# Designing an antibody Fv against a Bacillales DUF3906 protein

Target, a DUF3906 domain-containing protein from Bacillales: MQLYRFEAVIEGEVIHIIIAAQDDNEAFRLVDVELEKHYLRMPEIEDLSLYEKRRIQKGGGYVIQGQETML

Starting Fv: VH: QVQLVQSGAEVKKPGASVKVSCKASGYTFTDHGINWVRQATGQGLEWMGWMDPDDGDTGYAQKFQGRVTMTRNTSISTAYMELSSLRSEDTAVYYCARGERPAIFIYDYALAVWGQGTTVTVSS VL: QSVLTQPPSVSAAPGQKVTISCSGSSSNIGLYPVYWYQQLPGTAPKLLIYSNNKRASGIPDRFSGSKSGTSATLGITGLQTGDEADYYCGTGDLSLNGDLVFGGGTKLTVL

In silico complex, binder last:
Amino acid sequence: MQLYRFEAVIEGEVIHIIIAAQDDNEAFRLVDVELEKHYLRMPEIEDLSLYEKRRIQKGGGYVIQGQETML
Amino acid sequence: QVQLVQSGAEVKKPGASVKVSCKASGYTFTDHGINWVRQATGQGLEWMGWMDPDDGDTGYAQKFQGRVTMTRNTSISTAYMELSSLRSEDTAVYYCARGERPAIFIYDYALAVWGQGTTVTVSS
Amino acid sequence: QSVLTQPPSVSAAPGQKVTISCSGSSSNIGLYPVYWYQQLPGTAPKLLIYSNNKRASGIPDRFSGSKSGTSATLGITGLQTGDEADYYCGTGDLSLNGDLVFGGGTKLTVL
């Protein structure tokens, strides 16, 4: 079991998606599943990339920094 | 200063094995993964695999599965790559490289620190 | 054949600008961050760019990276004779369980 961090571009904004999965293929499939749960209607995903993958047997997570407001 | 220093050049016959060492200094050895990358003369880079020095976990490229073993000795901060059943096509420079992220991040490819390379020549 | 396609060579005069392309697919560049490595003659590779467009420590800002769709580009401005080297792109590939794959390399000649 591994913890994945994806970045998706949705309506011009970067959205972080965290997935627990057995491998990369399962993780990519689960991205769509979790986005469908999150949104009332499935959004258009402009870009999707896997940025981080880590083992979680010793515990752990990701620090996610929110987007800063301009000026 | 973070460094990776590799063992010297090797000359081998077909069918033999080679074991290249990679000694780390300037950081906590078990905190970062070690990757192995090779390059045949006049050719491009080829990723061979990754090893976590903390627990010895590994991931090997399919091409090398069954012929490569990546290990370490944490008491002397040294990683090893052993390639068996050598062929002339295995003649290359072999590099160790450290990922920038902690070893818990699997396959960190921001390879910021490289060893100097070890030339392995396989000839009869 | 390399999974990632790069031009075999590029050249430009000192002070000029050059770009090096890296063409991949929806299973690699389309899904994974892109890295760029420089290899000066007779030396180990050196990390230039990670996460598509971020410079490694100590890399001057005349080196830049970008990614669009299934392609990536390394840009080098203000060319110097010391930039003469081989340049490799690299990324994960889903068909290989996220393993690192490299482009075939591009030889930059500064004339």

The site centres on a target strand running from D47 to R55, with K58 just beyond it and a helical patch of D24, N25 and F28 alongside. VH meets the basic end of the strand, while VL covers the earlier part and the helix. Binder residues carry a VH or VL label and are numbered sequentially along each chain; unlabelled residues are the target's.

All structures are modelled, and each outcome comes from comparing predicted interfaces rather than from measurement. Every step starts from the parent, the best design so far.

## 1. VH R101N + VH F105Y

VH R101 forms a salt bridge with E52, and VH F105 rests against R54 and Y62. The variant comes out about level in the prediction, so the parent stays. The asparagine makes no lasting contact, while the tyrosine keeps the ring's packing and also reaches E52. The loss and gain may offset each other.

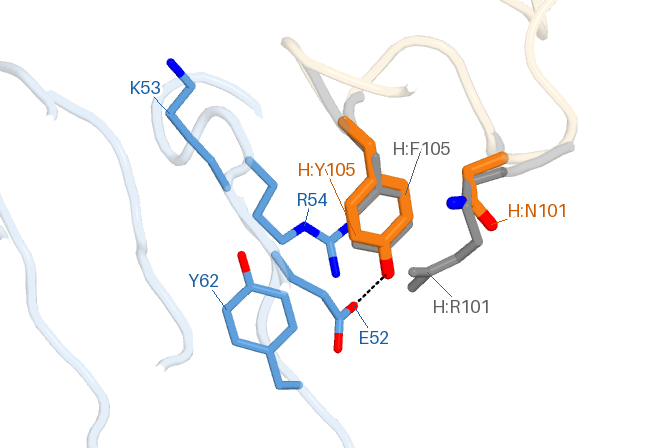
VH F105Y and VH R101N, with old side chains in gray, new ones in orange, and target E52, K53, R54 and Y62 in blue. Each close-up shows one of several predicted models, with close polar atoms joined by dashes; only those that persist from model to model count as bonds in the text.

## 2. VL Y32F + VL L94W

VL Y32 hydrogen-bonds to D24 and lies against F28 and L50; VL L94 covers D24, N25 and F28. This pair falls far behind. No reliable pose emerges, so the cause is uncertain: the missing hydroxyl, the bulky indole or both could disturb the fit at the helix.

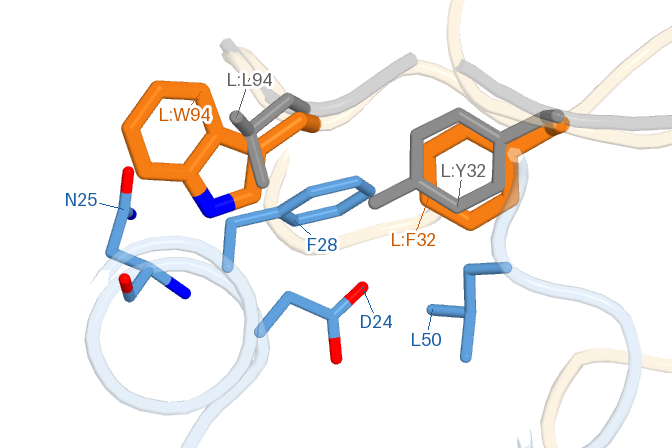
VL Y32F and VL L94W, overlaid on the parent's pose, near D24, N25, F28 and L50.

## 3. VH R101S + VL Y32W

VH R101 pairs with E52, and VL Y32 contacts D24, F28 and L50. The prediction puts the variant far behind and cannot place it with confidence. Losing the arginine is tolerated in step 1, which casts suspicion on the larger ring at VL 32 without isolating it.

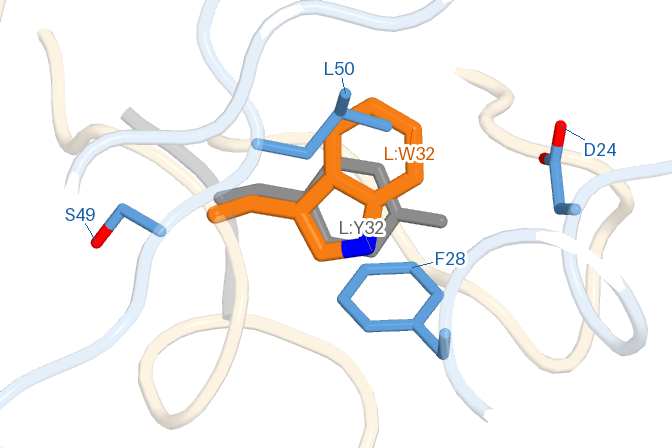
VL Y32W with D24, F28, S49 and L50.

## 4. VH D52W + VL G98H

VH D52 sits against R55 in a salt bridge, while VL G98 only grazes D24. The result is far behind the parent, with no dependable pose. Tryptophan removes a complementary charge, and both substitutions add bulk that may not fit.

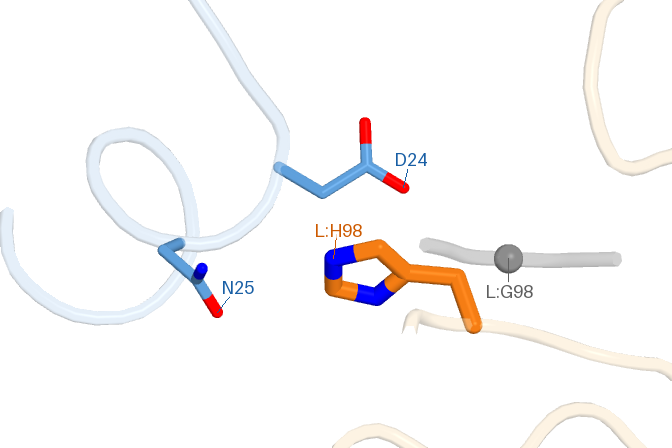
VL G98H with D24 and N25.

## 5. VL L31F + VL L94H

VL L31 touches F28 and shares a backbone hydrogen bond with L50; VL L94 spans the helical patch. The variant comes out behind. Phenylalanine keeps the old contacts and adds F6 and D24, but histidine retains only D24, and VL K67 loses its bond to S49. The additions, including polar contacts to K53 and K58 elsewhere, apparently fail to make up for these losses.

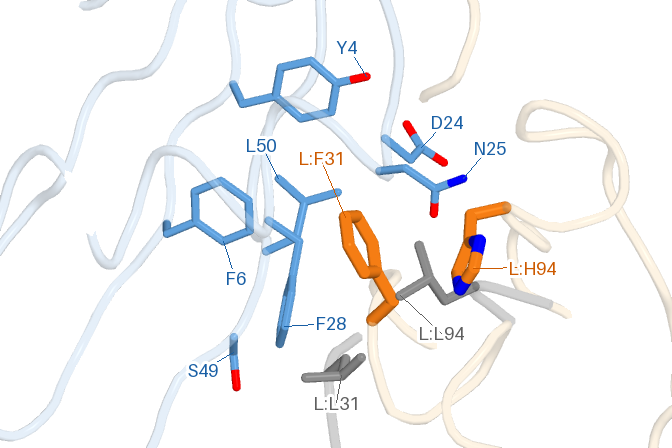
VL L31F and VL L94H among F6, D24, N25, F28 and L50.

## 6. VH I104A + VL L94S

VH I104 leans on R54 and bonds to the R55 backbone, and VL L94 contacts D24, N25 and F28. In the prediction, the pair lands behind. Alanine keeps only the backbone bond, serine scarcely reaches the helix, and VH I106 leaves Q2. The shorter side chains probably bury too little surface.

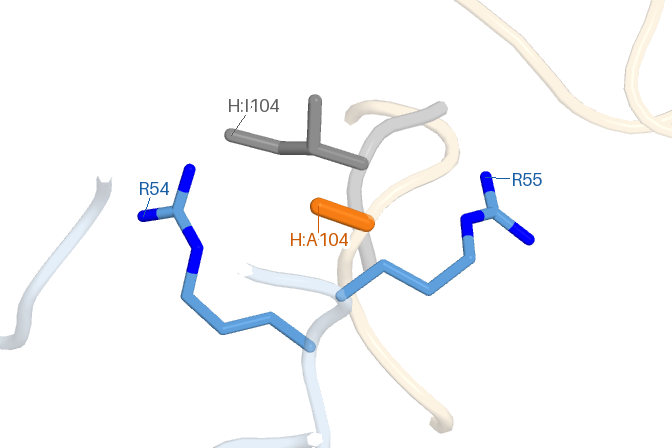
VH I104A beside R54 and R55.

## 7. VH D52Y + VL Y32K

VH D52 pairs with R55, and VL Y32 links D24, F28 and L50. The variant finishes far behind, and its pose is too uncertain to interpret. Losing either the acid beside R55 or the ring beside two hydrophobic residues could be responsible.

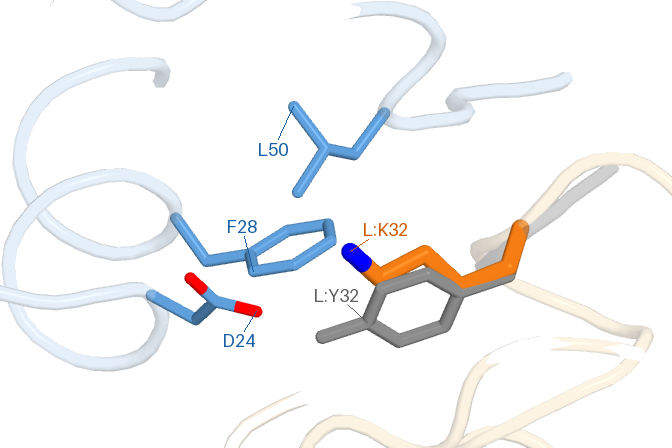
VL Y32K, overlaid on the parent's pose, near D24, F28 and L50.

## 8. VH D57R + VH I106H

VH D57 forms a salt bridge with R55. VH I106 contacts Q2, K53 and R55 and bonds backbone to backbone with K53. These substitutions come out behind. The arginine puts a positive charge near R55, and the histidine holds no stable contact, so repulsion and lost backbone pairing are both plausible causes.

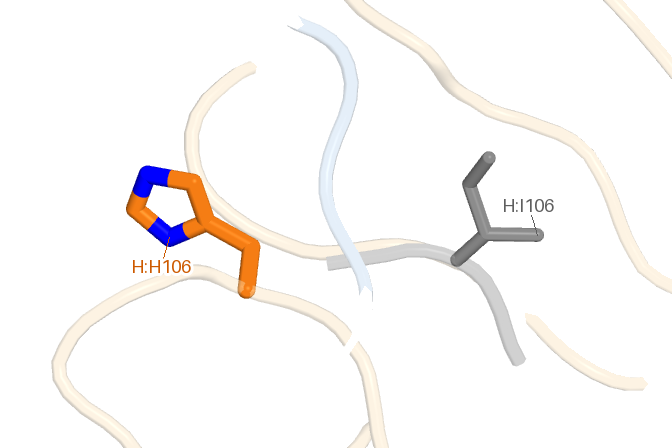
VH I106H, with the parent overlaid on the new pose and no target residue near enough to draw.

## 9. VH F105Y + VL L31R

VH F105 lies against R54 and Y62, and VL L31 meets F28 and the L50 backbone. The variant comes out ahead in the prediction and becomes the parent. Both new residues keep the same partners, so their contacts do not explain the gain. Arginine may suit the acidic surroundings, which include D24 and D47, while its long aliphatic stem still covers F28.

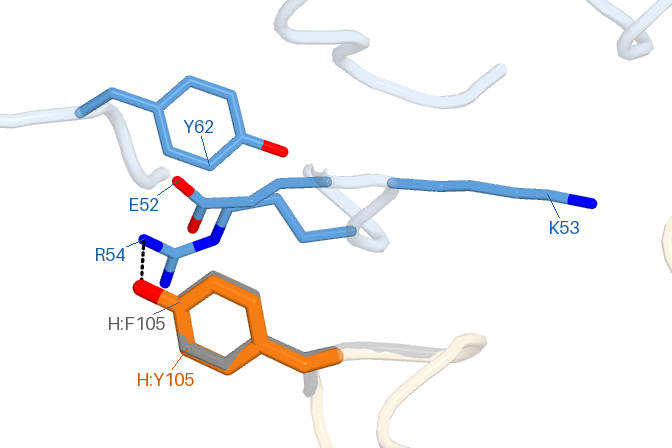
VH F105Y with E52, K53, R54 and Y62.

## 10. VH I104D + VH Y107G

VH I104 contacts R54 and the R55 backbone, while VH Y107 rests on K53 and hydrogen-bonds to it. The prediction places this pair ahead, and both are carried forward. Aspartate keeps the backbone bond and adds a salt bridge to R54; glycine nearly lets go of K53. VH W50 now reaches R55, and VL N97 bonds to the D24 backbone. Charge pairing is a likely benefit, though glycine may also help the loop settle.

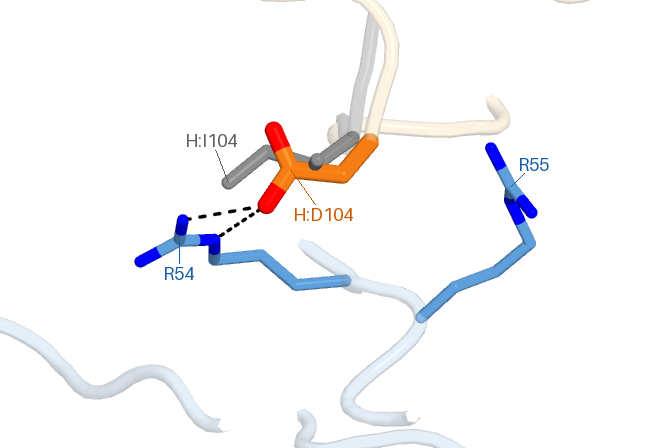
VH I104D beside R54 and R55.

## 11. VL L94F + VL G98N

VL L94 covers D24, N25 and F28, and the VL G98 backbone now bonds to D24. The variant drops far behind. Phenylalanine keeps the leucine's partners, but asparagine only brushes D24 and K53. VL Y32 also leaves F28, and VL N97 loses its bond to D24, suggesting that added bulk in CDR-L3 unseats its neighbours.

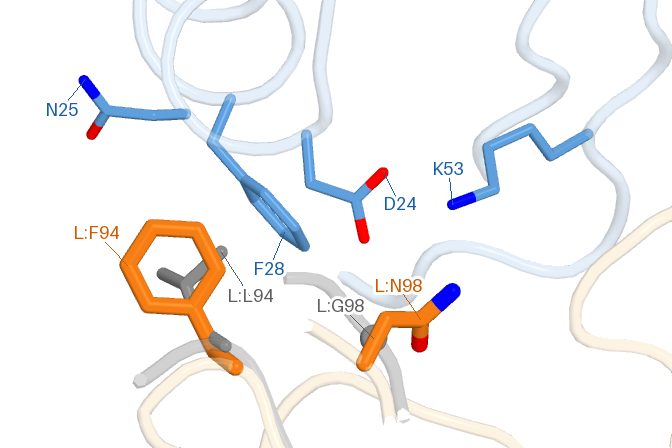
VL L94F and VL G98N near D24, N25, F28 and K53.

## 12. VH R101Q + VL S51Y

VH R101 holds its salt bridge with E52, and VL S51 has no consistent partner. This design comes out ahead and takes over as parent. Glutamine hardly reaches E52, but the new tyrosine lies against target Y51 and E52, hydrogen-bonding to E52 and to the target Y51 backbone. The backbones of VH A103 and VH D104 gain bonds to R55, and VL K67 pairs with D47. The tyrosine seems to fill unused space, although its effect is not isolated.

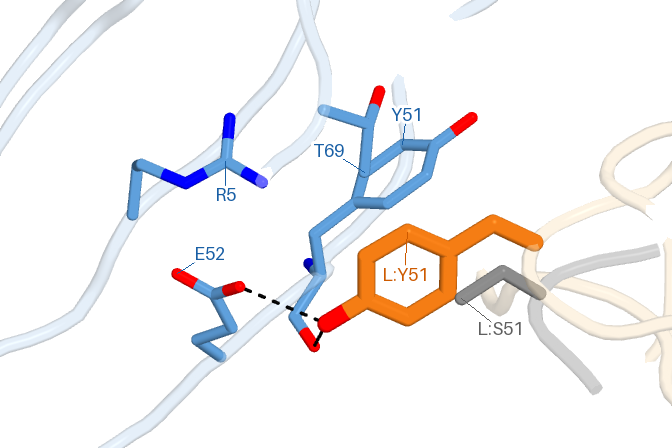
VL S51Y with target R5, Y51, E52 and T69.

## 13. VH Q101V + VL R31L

VH Q101 grazes E52, and VL R31 contacts F28 and the L50 backbone. The pair ends up far behind in the prediction. Leucine keeps the arginine's contacts, while valine has no steady partner. VL Y51 loses its hold on E52 and VH D104 loses a backbone bond to R55, so the damage may be indirect.

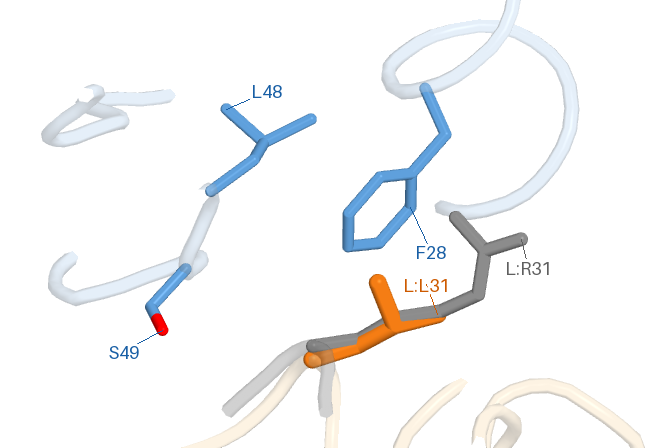
VL R31L near F28, L48 and S49.

## 14. VH Y105D + VH I106V

VH Y105 lies across E52, R54 and Y62, and VH I106 engages K53 and R55. The prediction has this variant behind. Valine preserves the isoleucine's contacts, but aspartate loses Y62 and brings a negative charge close to E52. Despite some gains elsewhere, the bonds to R55 added in step 12 disappear. Repulsion and the missing ring are the likeliest explanation.

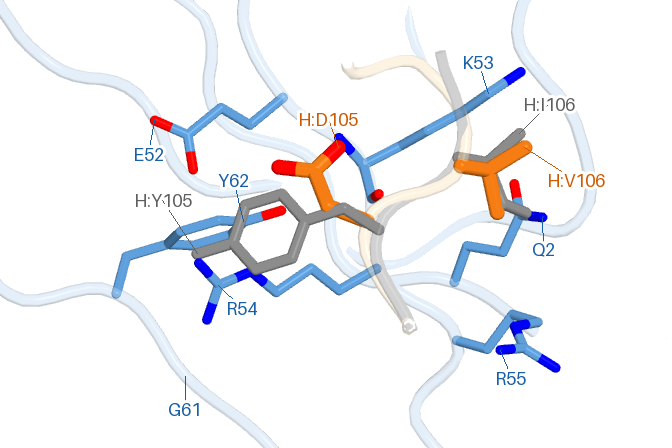
VH Y105D and VH I106V with E52, K53, R54, R55 and Y62.

## 15. VH Q101G + VL R31L

VH Q101 is at the edge of E52, and VL R31 meets F28 and L50. The variant comes out behind. Glycine makes no lasting contact, and leucine keeps the same partners. Some contacts form elsewhere, but the added backbone bonds to R55 and the VL K67 bridge to D47 are lost. Together with steps 9 and 13, this suggests a preference for arginine over leucine at VL 31.

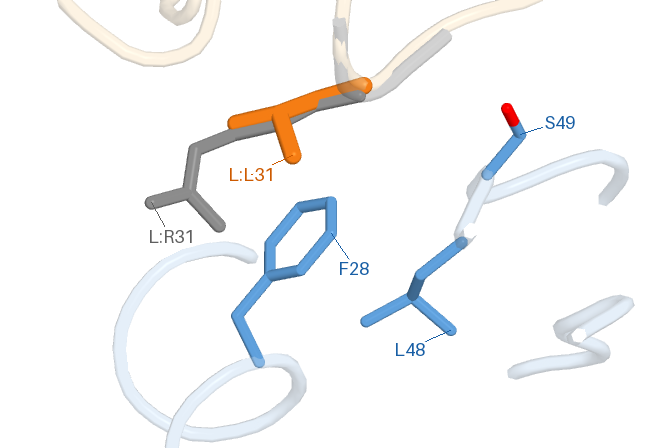
VL R31L with F28, L48 and S49.

## 16. VL R31G + VL Y51S

VL R31 touches F28 and the L50 backbone, while VL Y51 engages target Y51 and E52. Replacing both leaves the design behind the parent. Glycine retains only the backbone bond and serine has no stable contact, so lost side-chain contacts at either position could account for the result.

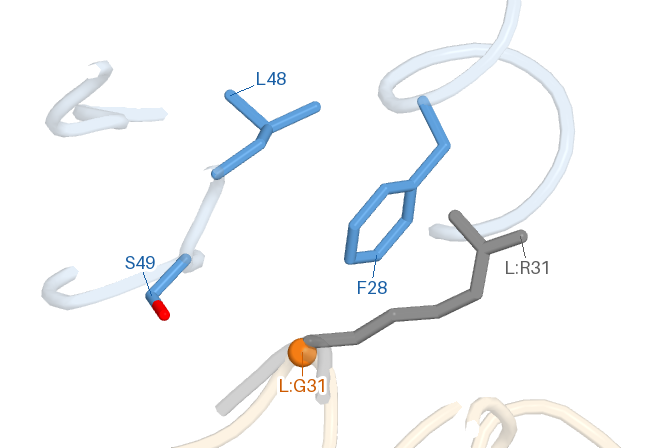
VL R31G near F28, L48 and S49.

## The resulting design

The best design comes from step 12 and is far ahead of the start in the prediction, with a confidently modelled interface. It carries VH R101Q + VH I104D + VH F105Y + VH Y107G + VL L31R + VL S51Y.

Final Fv: VH: QVQLVQSGAEVKKPGASVKVSCKASGYTFTDHGINWVRQATGQGLEWMGWMDPDDGDTGYAQKFQGRVTMTRNTSISTAYMELSSLRSEDTAVYYCARGEQPADYIGDYALAVWGQGTTVTVSS VL: QSVLTQPPSVSAAPGQKVTISCSGSSSNIGRYPVYWYQQLPGTAPKLLIYYNNKRASGIPDRFSGSKSGTSATLGITGLQTGDEADYYCGTGDLSLNGDLVFGGGTKLTVL

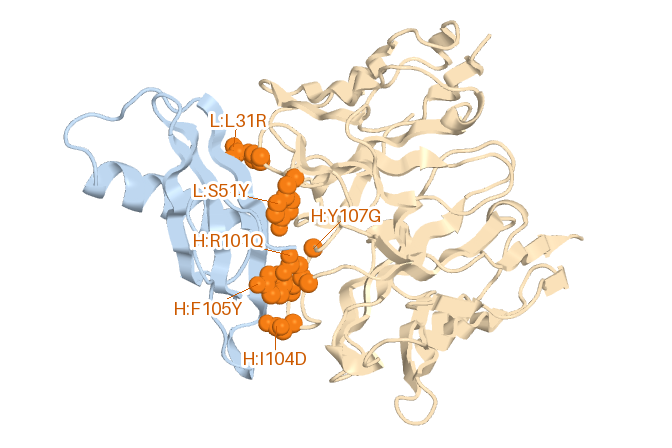
The whole final complex, with the target in pale blue, the binder in pale orange and side chains that differ from the start as orange spheres.

## What this target wants

Every step changes two residues, so preferences at single positions are inferences.

Around R54, R55 and K58, the predictions favor acidic side chains: aspartates at VH 52, 54, 55, 57 and 104. They also favor an aromatic ring at VH 105 and a branched aliphatic residue at VH 106. Backbone bonds from VH 104, VH 106 and VL 31 anchor the binder along the target strand.

On the VL side, the favored residues are arginine at 31 against F28, tyrosine at 32 between D24, F28 and L50, and tyrosine at 51 over target Y51 and E52. Leucine at VL 94 and glycine at VL 98 appear to suit the helix. The salt bridge from VH 101 and the ring at VH 107 look dispensable.

The predictions argue against like charges beside R55 or E52, aromatic residues at VH 52, replacing VL Y32, and either enlarging or shrinking VL L94.